The starting design is a 94-residue minibinder set against a DUF2922 domain-containing protein from Eubacteriales.

Target sequence: MAKSLIMVFQNEAGKNVSISIPNVKDEITENDVKVVMQNIIEKNIFTSTGGDLITIMSAQVVNRDVQELSVR

Starting binder: DVETIDLSGDDPDSKLKFKNPVIDKLARRFFRRKKGKSSRAAQRLLRSIFREAKEKAKKEKDKEKREELAKNTKEVQELALVLMDLMEEEEEEQ

Backbone model:
């Protein structure tokens, strides 16, 4: 079962920007994610159409189940 | 419409939006190529790819640009290690 972490930031223009990480561990904690998001803002190494990422907005873990169907 | 930075490596045309375009190109290559690798193999790949960036920085004649590239390279490399710590290791075939 593949899980993705979606971290949502707000840029200088007030628009949301998300960063998606695939295949995250089951045992990640809210604090682990918060530390990473703070690091991203502090390093300020990303850009967006609306400027720098300046605010942490939300984070979510998305589960995806895939069922392969026999079509041959 | 939400702007998305996808670190999966599934779309080779997707820009990762790193401020430095040289670093962005190298990071796209890293995330694309690390798929299916163990944490140890991915760390070796990261070091190899970003060594190229460090060598290019040494050749930059403008001191300010050279220092900026070296700083950005280190910071992106550090972030990549932190992000990989959140990700599940994929098992390598023996």
């Amino acid at each position: 079962m593949a899980k993705s972490l979606i971290m949502v930031f707000q840029n200088e223009a007030g628009k949301n920007v998300s960063i998606s990480i695939p295949n995250v561990k089951d045992e990640i904690t809210e604090n682990d994610v918060k530390v990473v998001m703070q690091n991203i803002i502090e390093k300020n190494i990303f850009t967006s159409t609306g400027g720098d990422l300046i605010t942490i907005m939300s984070a979510q873990v998305v589960n995806r189940d895939v069922q392969e169907l026999s079509v041959r | 419409d939400v702007e998305t930075i996808d670190l999966s490596g599934d779309d080779p045309d997707s820009k990762l939006k790193f401020k430095n375009p040289v670093i962005d190109k190298l990071a796209r290559r890293f995330f694309r190529r690390k798929k299916g690798k163990s944490s140890r193999a991915a760390q070796r790949l990261l070091r190899s790819i970003f060594r190229e960036a460090k060598e290019k920085a040494k050749k930059e004649k403008d001191k300010e640009k050279r220092e900026e590239l070296a700083k950005n390279t280190k910071e992106v490399q550090e972030l990549a290690l932190v992000l990989m710590d959140l990700m599940e290791e994929e098992e390598e075939e023996q």

The binder's first strand pairs with the target's strand at Ser18 and Ser20, and a binder loop follows the target's Ile45 to Thr47. The binder's third helix lies across the target's Val36, Ile40 and Ile45, and its tail runs beside the target's Ile21 to Lys25. All structures and binding outcomes here are computational estimates, and none has been measured. Each trial swaps binder residues in the best design so far, which we call the reference.

We begin with aspartate in place of Met87, which is predicted to destabilize the complex. The methionine rests against the target's Ile21 and Pro22, while the variant has no reliable pose. A short, charged side chain is probably a poor substitute on that nonpolar patch.

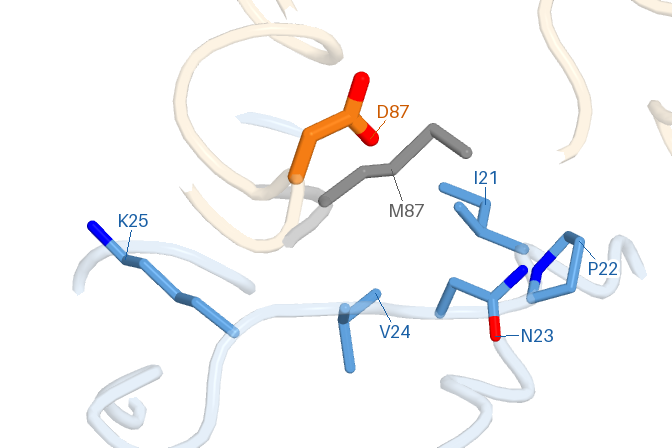
Aspartate in place of Met87 near the target's Ile21 to Lys25, with the old side chain gray, the new one orange and target residues blue. In every panel, a dashed line is a polar contact in that particular model; the text follows the consensus of the predictions, so the two can differ.

Next come threonine in place of Lys17, isoleucine in place of Glu75 and phenylalanine in place of Met87. The prediction is a less stable complex. Lys17 had shared a backbone hydrogen bond with the target's Thr47, Glu75 had only grazed the target, and Met87 had covered its Ile21 and Pro22. With no dependable model of the variant, we cannot separate the effects.

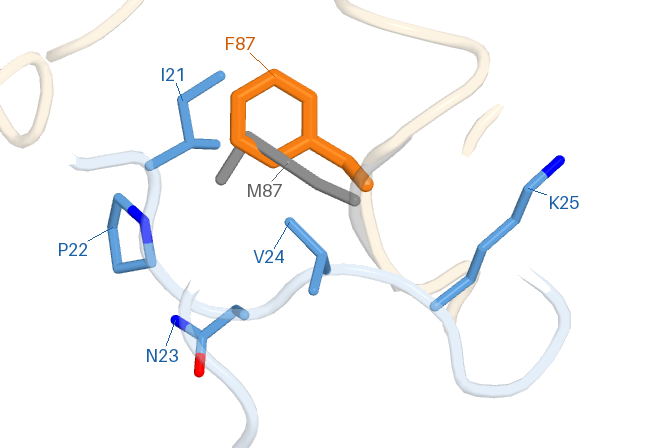
Phenylalanine in place of Met87, beside the target's Ile21 to Lys25.

Aspartate in place of Glu88 leaves predicted stability about the same. The backbone hydrogen bond to the target's Asn23 survives. The shorter side chain no longer sits close to the target's like-charged Asp26 and Glu27, and it leans on Lys25, but this brings no clear benefit. The reference stays.

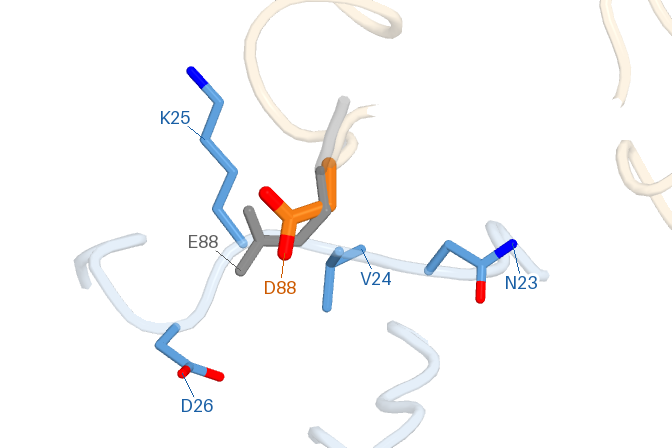
Aspartate in place of Glu88, with the target's Asn23 to Asp26.

Leucine in place of Val82, on the third helix, is predicted to stabilize the complex. Valine hardly reaches the target's Val36, whereas leucine packs against its Asn39, and the binder's Glu75 now meets the target's Lys43. The extra reach probably closes a gap between the helices, and leucine also suits a helix better than valine. This becomes the reference.

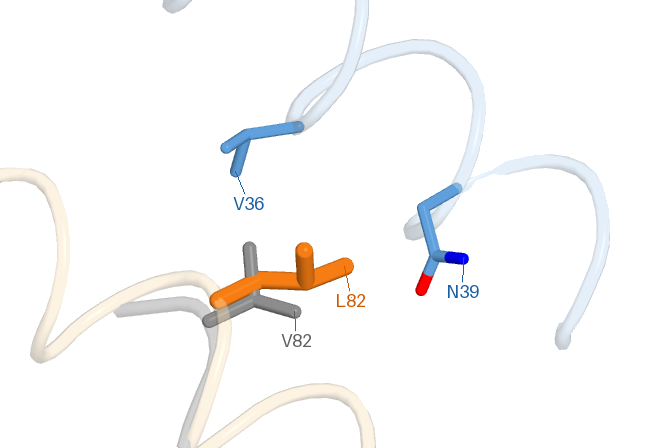
Leucine in place of Val82, with the target's Val36 and Asn39.

Now we put asparagine in place of Thr4, arginine in place of Lys19, glutamine in place of Val76 and tyrosine in place of Met87. Together they are predicted to destabilize the complex severely, and no trustworthy pose emerges. All four original residues touch the target. Lys19 is especially well connected, lying along the target's Asn44 to Thr47 and forming a salt bridge with Asp52. Arginine keeps the charge in a different shape, but we cannot single it out.

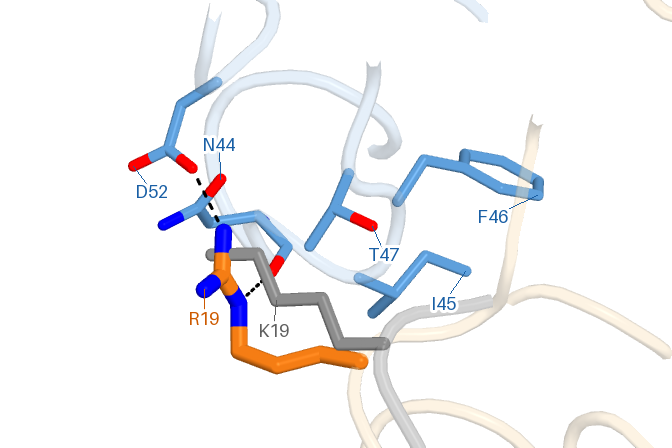
Arginine in place of Lys19, with the target's Asn44 to Thr47 and Asp52.

With asparagine in place of Glu3, glutamate in place of Lys17, tryptophan in place of Phe18 and alanine in place of Leu82, predicted stability falls. The binder shifts. Position 3 gives up its hydrogen bonds to the target's Ser18 and Thr49, and the binder's Asp6 now bonds to the target's Ser20, suggesting that the strand has slipped. Alanine loses the contact with the target's Asn39, while positions 17 and 18 keep their partners.

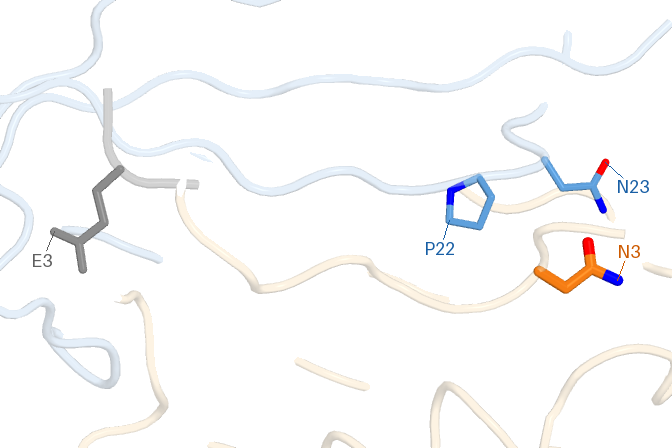
Asparagine in place of Glu3 near the target's Pro22 and Asn23, with the old binder laid onto the new pose.

The next trial puts leucine in place of Ile5, threonine in place of Asp6 and arginine in place of Lys71. The complex is predicted to be more stable. Leucine keeps the backbone bonds to the target's Ser18 and Ser20 and the packing on Phe46, though it leaves Ile19. Threonine packs against the target's Ser20 where aspartate had hydrogen-bonded, and Arg71 makes no lasting contact. Threonine's preference for strands may help, although no swap is tested alone. All three are carried forward.

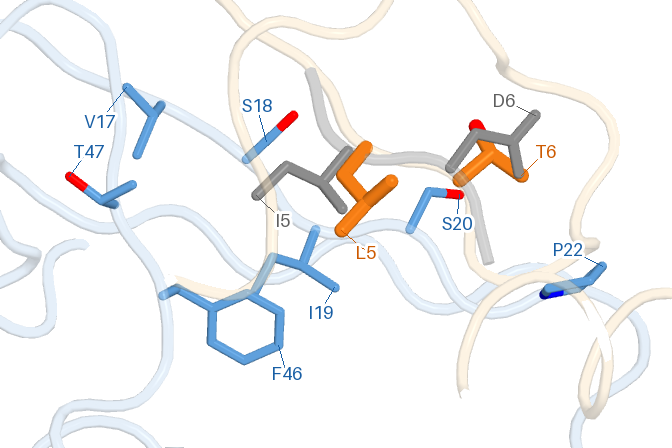
Leucine in place of Ile5 and threonine in place of Asp6, with the target's Val17 to Ser20 and Phe46.

Threonine in place of Leu7, tryptophan in place of Leu86 and leucine in place of Met87 are predicted to destabilize the complex greatly. Tryptophan reaches further across the target, adding its Leu5, Ile21, Asp32 and Val33. But position 7 loses the target's Ile19 and its backbone bond to Ser20, position 87 only brushes the surface, and the binder's Glu3 unpairs from the target's Ser18. Broader contact at one site apparently cannot make up for a disrupted strand.

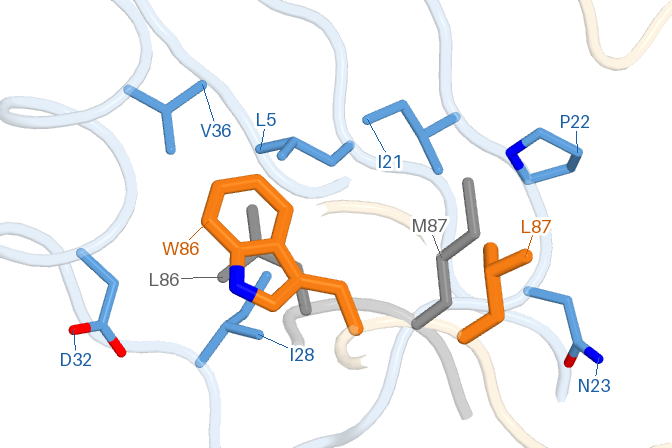
Tryptophan in place of Leu86 and leucine in place of Met87, with the target's Leu5, Ile21, Ile28, Asp32 and Val36.

We then try phenylalanine in place of both Leu5 and Leu86, glutamine in place of Ser8 and glutamate in place of Asp85. This set is predicted to destabilize the complex. Positions 5 and 85 keep their contacts, Gln8 gains the target's Pro22, and Phe86 spreads onto the target's Leu5, Asp32 and Val33. Meanwhile the binder's Leu7 and Leu79 lose the target's Ile19 and Lys43, respectively. The rings may be nudging their neighbors away, but the contacts leave the cause open.

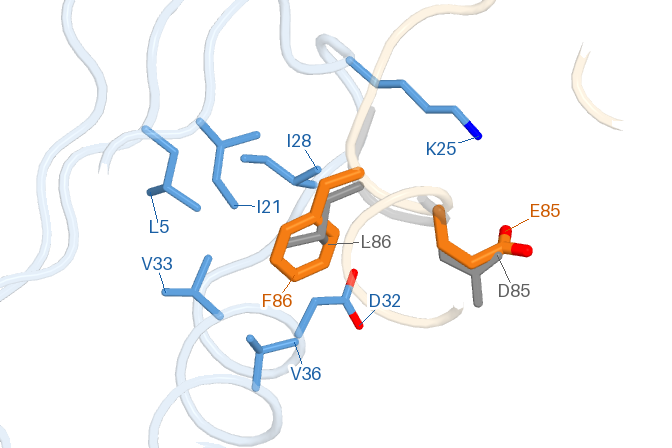
Phenylalanine in place of Leu86 and glutamate in place of Asp85, with the target's Leu5, Lys25, Ile28, Asp32 and Val36.

For asparagine in place of Val2, leucine in place of Glu3, lysine in place of Thr6 and tyrosine in place of Leu86, the prediction is a far less stable complex. No pose can be trusted. In the reference, the first three residues hold the target's Val17, Thr49 and Ser20, and Leu86 rests on its Ile28 and Val36. Leucine cannot make glutamate's side-chain hydrogen bonds, which is one possible cause among several.

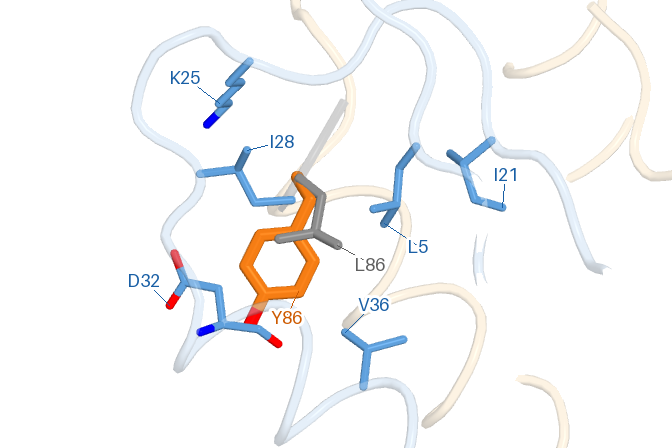
Tyrosine in place of Leu86, with the target's Leu5, Ile21, Lys25, Ile28, Asp32 and Val36.

Now take valine in place of Leu16, glutamine in place of Asn72, arginine in place of Glu75 and alanine in place of Val76. These swaps are predicted to stabilize the complex. Val16 keeps the target's Val17 but lets go of Ser48 and Leu53, and both Gln72 and Ala76 only skim its Ile45. Arg75, however, packs against the target's Lys43 and Ile45 and hydrogen-bonds to the Lys43 backbone. That may offset the lost packing, though the credit belongs to the group, which gives us a new reference.

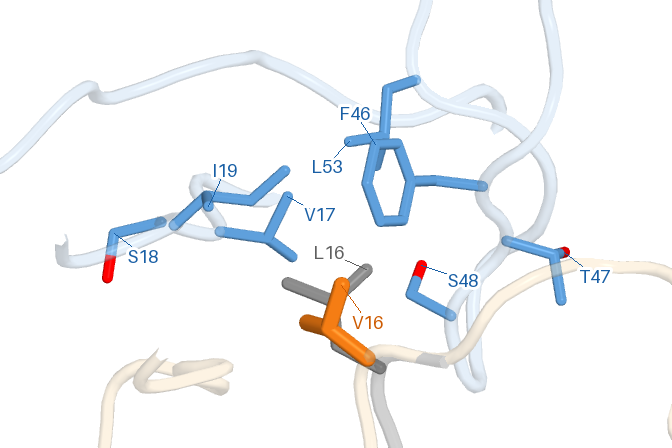
Valine in place of Leu16, with the target's Val17, Ser48 and Leu53.

Predicted stability drops with arginine in place of Thr4, asparagine in place of Leu5 and serine in place of Leu82. Arginine loses threonine's hydrogen bond to the target's Ser18. Asparagine preserves the strand's backbone bonds but leaves the target's Phe46, and serine no longer reaches Asn39. Small polar side chains seem unable to supply the packing these leucines provide.

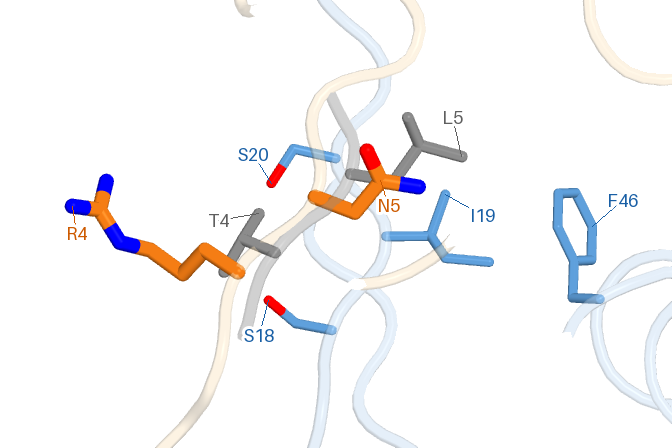
Asparagine in place of Leu5 and arginine in place of Thr4, with the target's Ser18 to Ser20 and Phe46.

Another trial puts tyrosine in place of both Phe18 and Leu86, arginine in place of Leu82 and asparagine in place of Glu90. It is predicted to destabilize the complex. Tyr18 retains the target's Ile45 and Phe46, Tyr86 adds a hydrogen bond to the backbone of its Asp32, and position 90 contributes little either way. Arg82 trades the target's Asn39 for Val36, and the binder's Glu78 loses its salt bridge to the target's Lys43. The bulkier residues may unsettle how the helix sits.

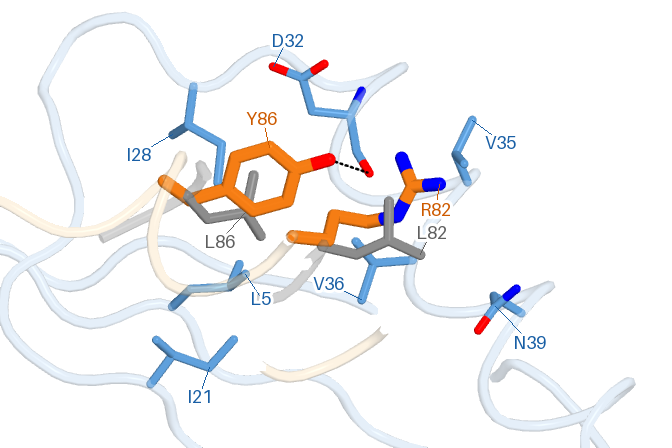
Tyrosine in place of Leu86 and arginine in place of Leu82, with the target's Ile28, Asp32, Val36 and Asn39.

Proline in place of Glu3 is predicted to destabilize the complex sharply. Glutamate pairs with the backbone of the target's Ser18, hydrogen-bonds to Thr49 and packs on Val17. Proline keeps none of this, and the binder's Leu7 also loses its backbone bond to the target's Ser20. Lacking both an amide hydrogen and a polar side chain, proline probably loosens the pairing well beyond its own position.

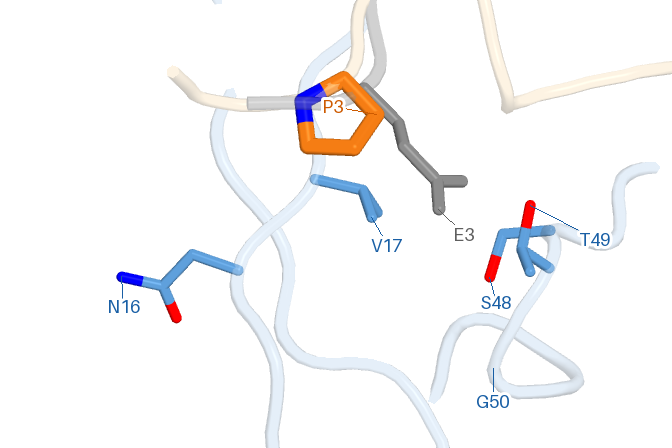
Proline in place of Glu3, with the target's Asn16, Val17 and Ser48 to Gly50.

Next we have leucine in place of Val22, lysine in place of Arg51, alanine in place of Arg75 and isoleucine in place of Leu83. Predicted stability rises. Positions 22 and 51 make no persistent target contact, and Ile83 stays on the target's Ile21. Ala75 still packs against the target's Lys43 and Ile45, while the binder's Arg71 takes over the bond to the Lys43 backbone and Gln72 settles onto Ile45. The helix may seat better with a small residue at 75, although Leu79 loses some packing and no swap is isolated. We adopt all four.

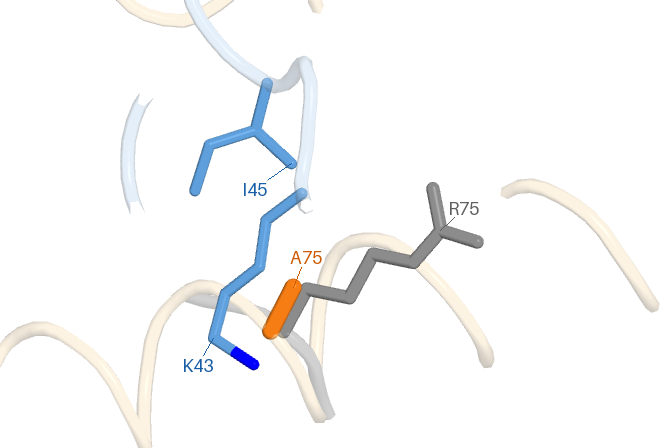
Alanine in place of Arg75, with the target's Lys43 and Ile45.

With leucine in place of Ala76 and proline in place of both Leu79 and Met87, a large destabilization is predicted. The variant has no reliable pose. Ala76 had lain lightly against the target's Ile45, Leu79 on Ile40 and Phe46, and Met87 on Ile21 and Pro22. Proline at 79 would both remove packing and interrupt the helix, making it a plausible contributor.

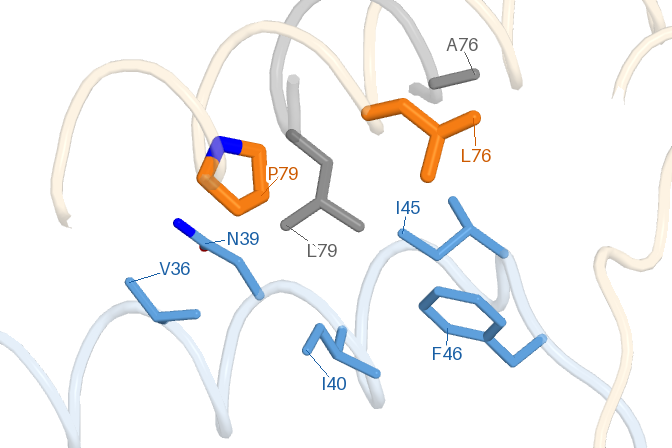
Proline in place of Leu79 and leucine in place of Ala76, with the target's Ile40, Ile45 and Phe46.

Tyrosine in place of Glu3, leucine in place of Phe18, glutamate in place of Asp85 and serine in place of Met87 give a complex predicted to be less stable. Positions 18 and 85 keep their partners, but serine scarcely reaches the target's Ile21 and Pro22. Tyr3 abandons the target's Ser18 and Thr49, and the binder's Thr6 and Ser8 replace its Leu5 in the backbone pairing. This rearrangement suggests again that Glu3 helps position the strand.

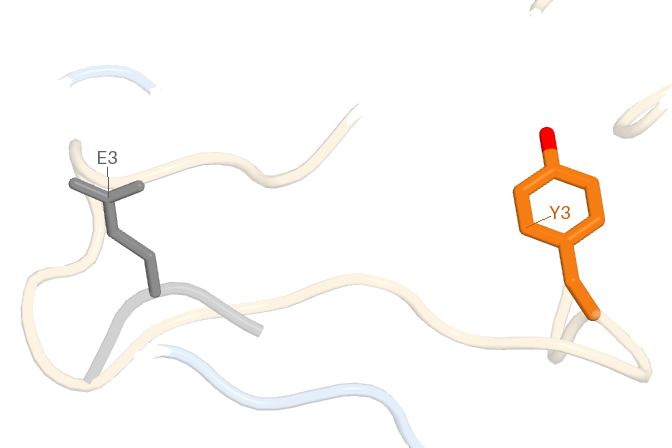
Tyrosine in place of Glu3, with the old binder laid onto the new pose and no target residue near enough to draw.

Aspartate in place of Glu89 makes no appreciable difference to predicted stability. Neither residue holds on to the target, and the charge is unchanged. The binder's Lys19 picks up a bond to the backbone of the target's Asn44, without evident benefit, so we keep the reference.

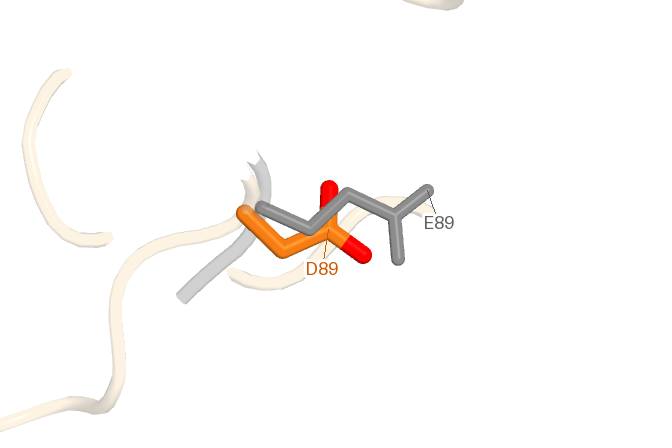
Aspartate in place of Glu89, with no target residue near enough to draw.

We turn to leucine in place of Gln72, alanine in place of Leu79, glutamine in place of Leu86 and phenylalanine in place of Glu88. They are predicted to destabilize the complex substantially. Leu72 loosens from the target's Ile45, Ala79 leaves Ile40 and Phe46, and Gln86 keeps Val36 but loses Ile28 and Asp32. Phe88 gains the target's Ile21 while losing the backbone bond to Asn23. Stripping nonpolar packing from the helix probably costs more than the ring recovers.

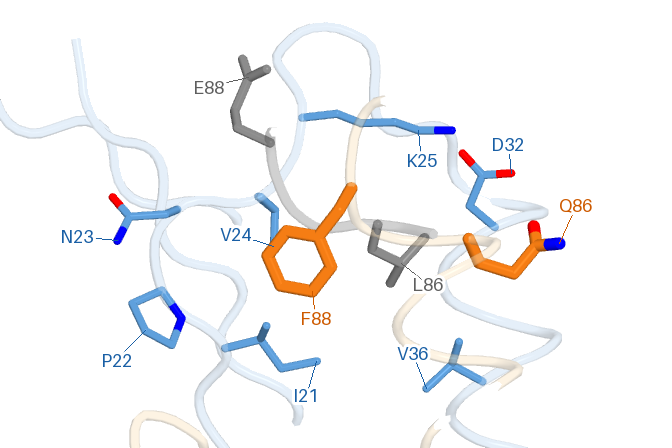
Glutamine in place of Leu86 and phenylalanine in place of Glu88, with the target's Ile21 to Lys25, Asp32 and Val36.

The best design overall is the reference formed when Leu22, Lys51, Ala75 and Ile83 came in. It also carries Leu5, Thr6, Val16, Arg71, Gln72, Ala76 and Leu82 from earlier trials. Its complex is predicted to be far more stable than the starting one, and the interface is modelled with confidence.

Best design: DVETLTLSGDDPDSKVKFKNPLIDKLARRFFRRKKGKSSRAAQRLLRSIFKEAKEKAKKEKDKEKREELARQTKAAQELALLIMDLMEEEEEEQ

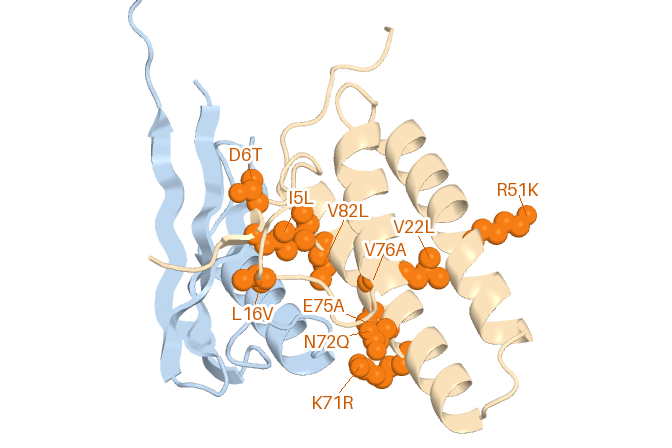
The whole final complex, with the target pale blue, the binder pale orange and side chains that differ from the start as orange spheres.

So what does this target want? The predictions favor a binder strand paired with the target's Ser18 and Ser20, anchored by glutamate at position 3 bonding to the target's Thr49. Leucines at 5 and 7 cover the target's Phe46 and Ile19, with threonine at 6 between them. In the binder's loop, nonpolar Phe18 rests on the target's Ile45 and Phe46, and Lys19 supplies a positive charge for its Asp52.

Along the helix, the predictions favor aliphatic side chains of moderate size: Leu79 on the target's Ile40 and Phe46, Leu82 on Asn39, Ile83 on Ile21, and Leu86 on Ile28 and Val36. Small residues fit at 75 and 76, while the binder's Arg71 and Glu78 engage the target's Lys43. In the tail, methionine at 87 is preferred over the target's Ile21 and Pro22, and either acidic residue serves at 88 or 89.

The clearest things to avoid are proline at 3 and aspartate at 87, each unfavorable on its own. With less certainty, because they came in groups, the predictions also disfavor other replacements at those two positions, aromatic rings at 86, proline in the helix, and small or polar substitutes for the packing leucines.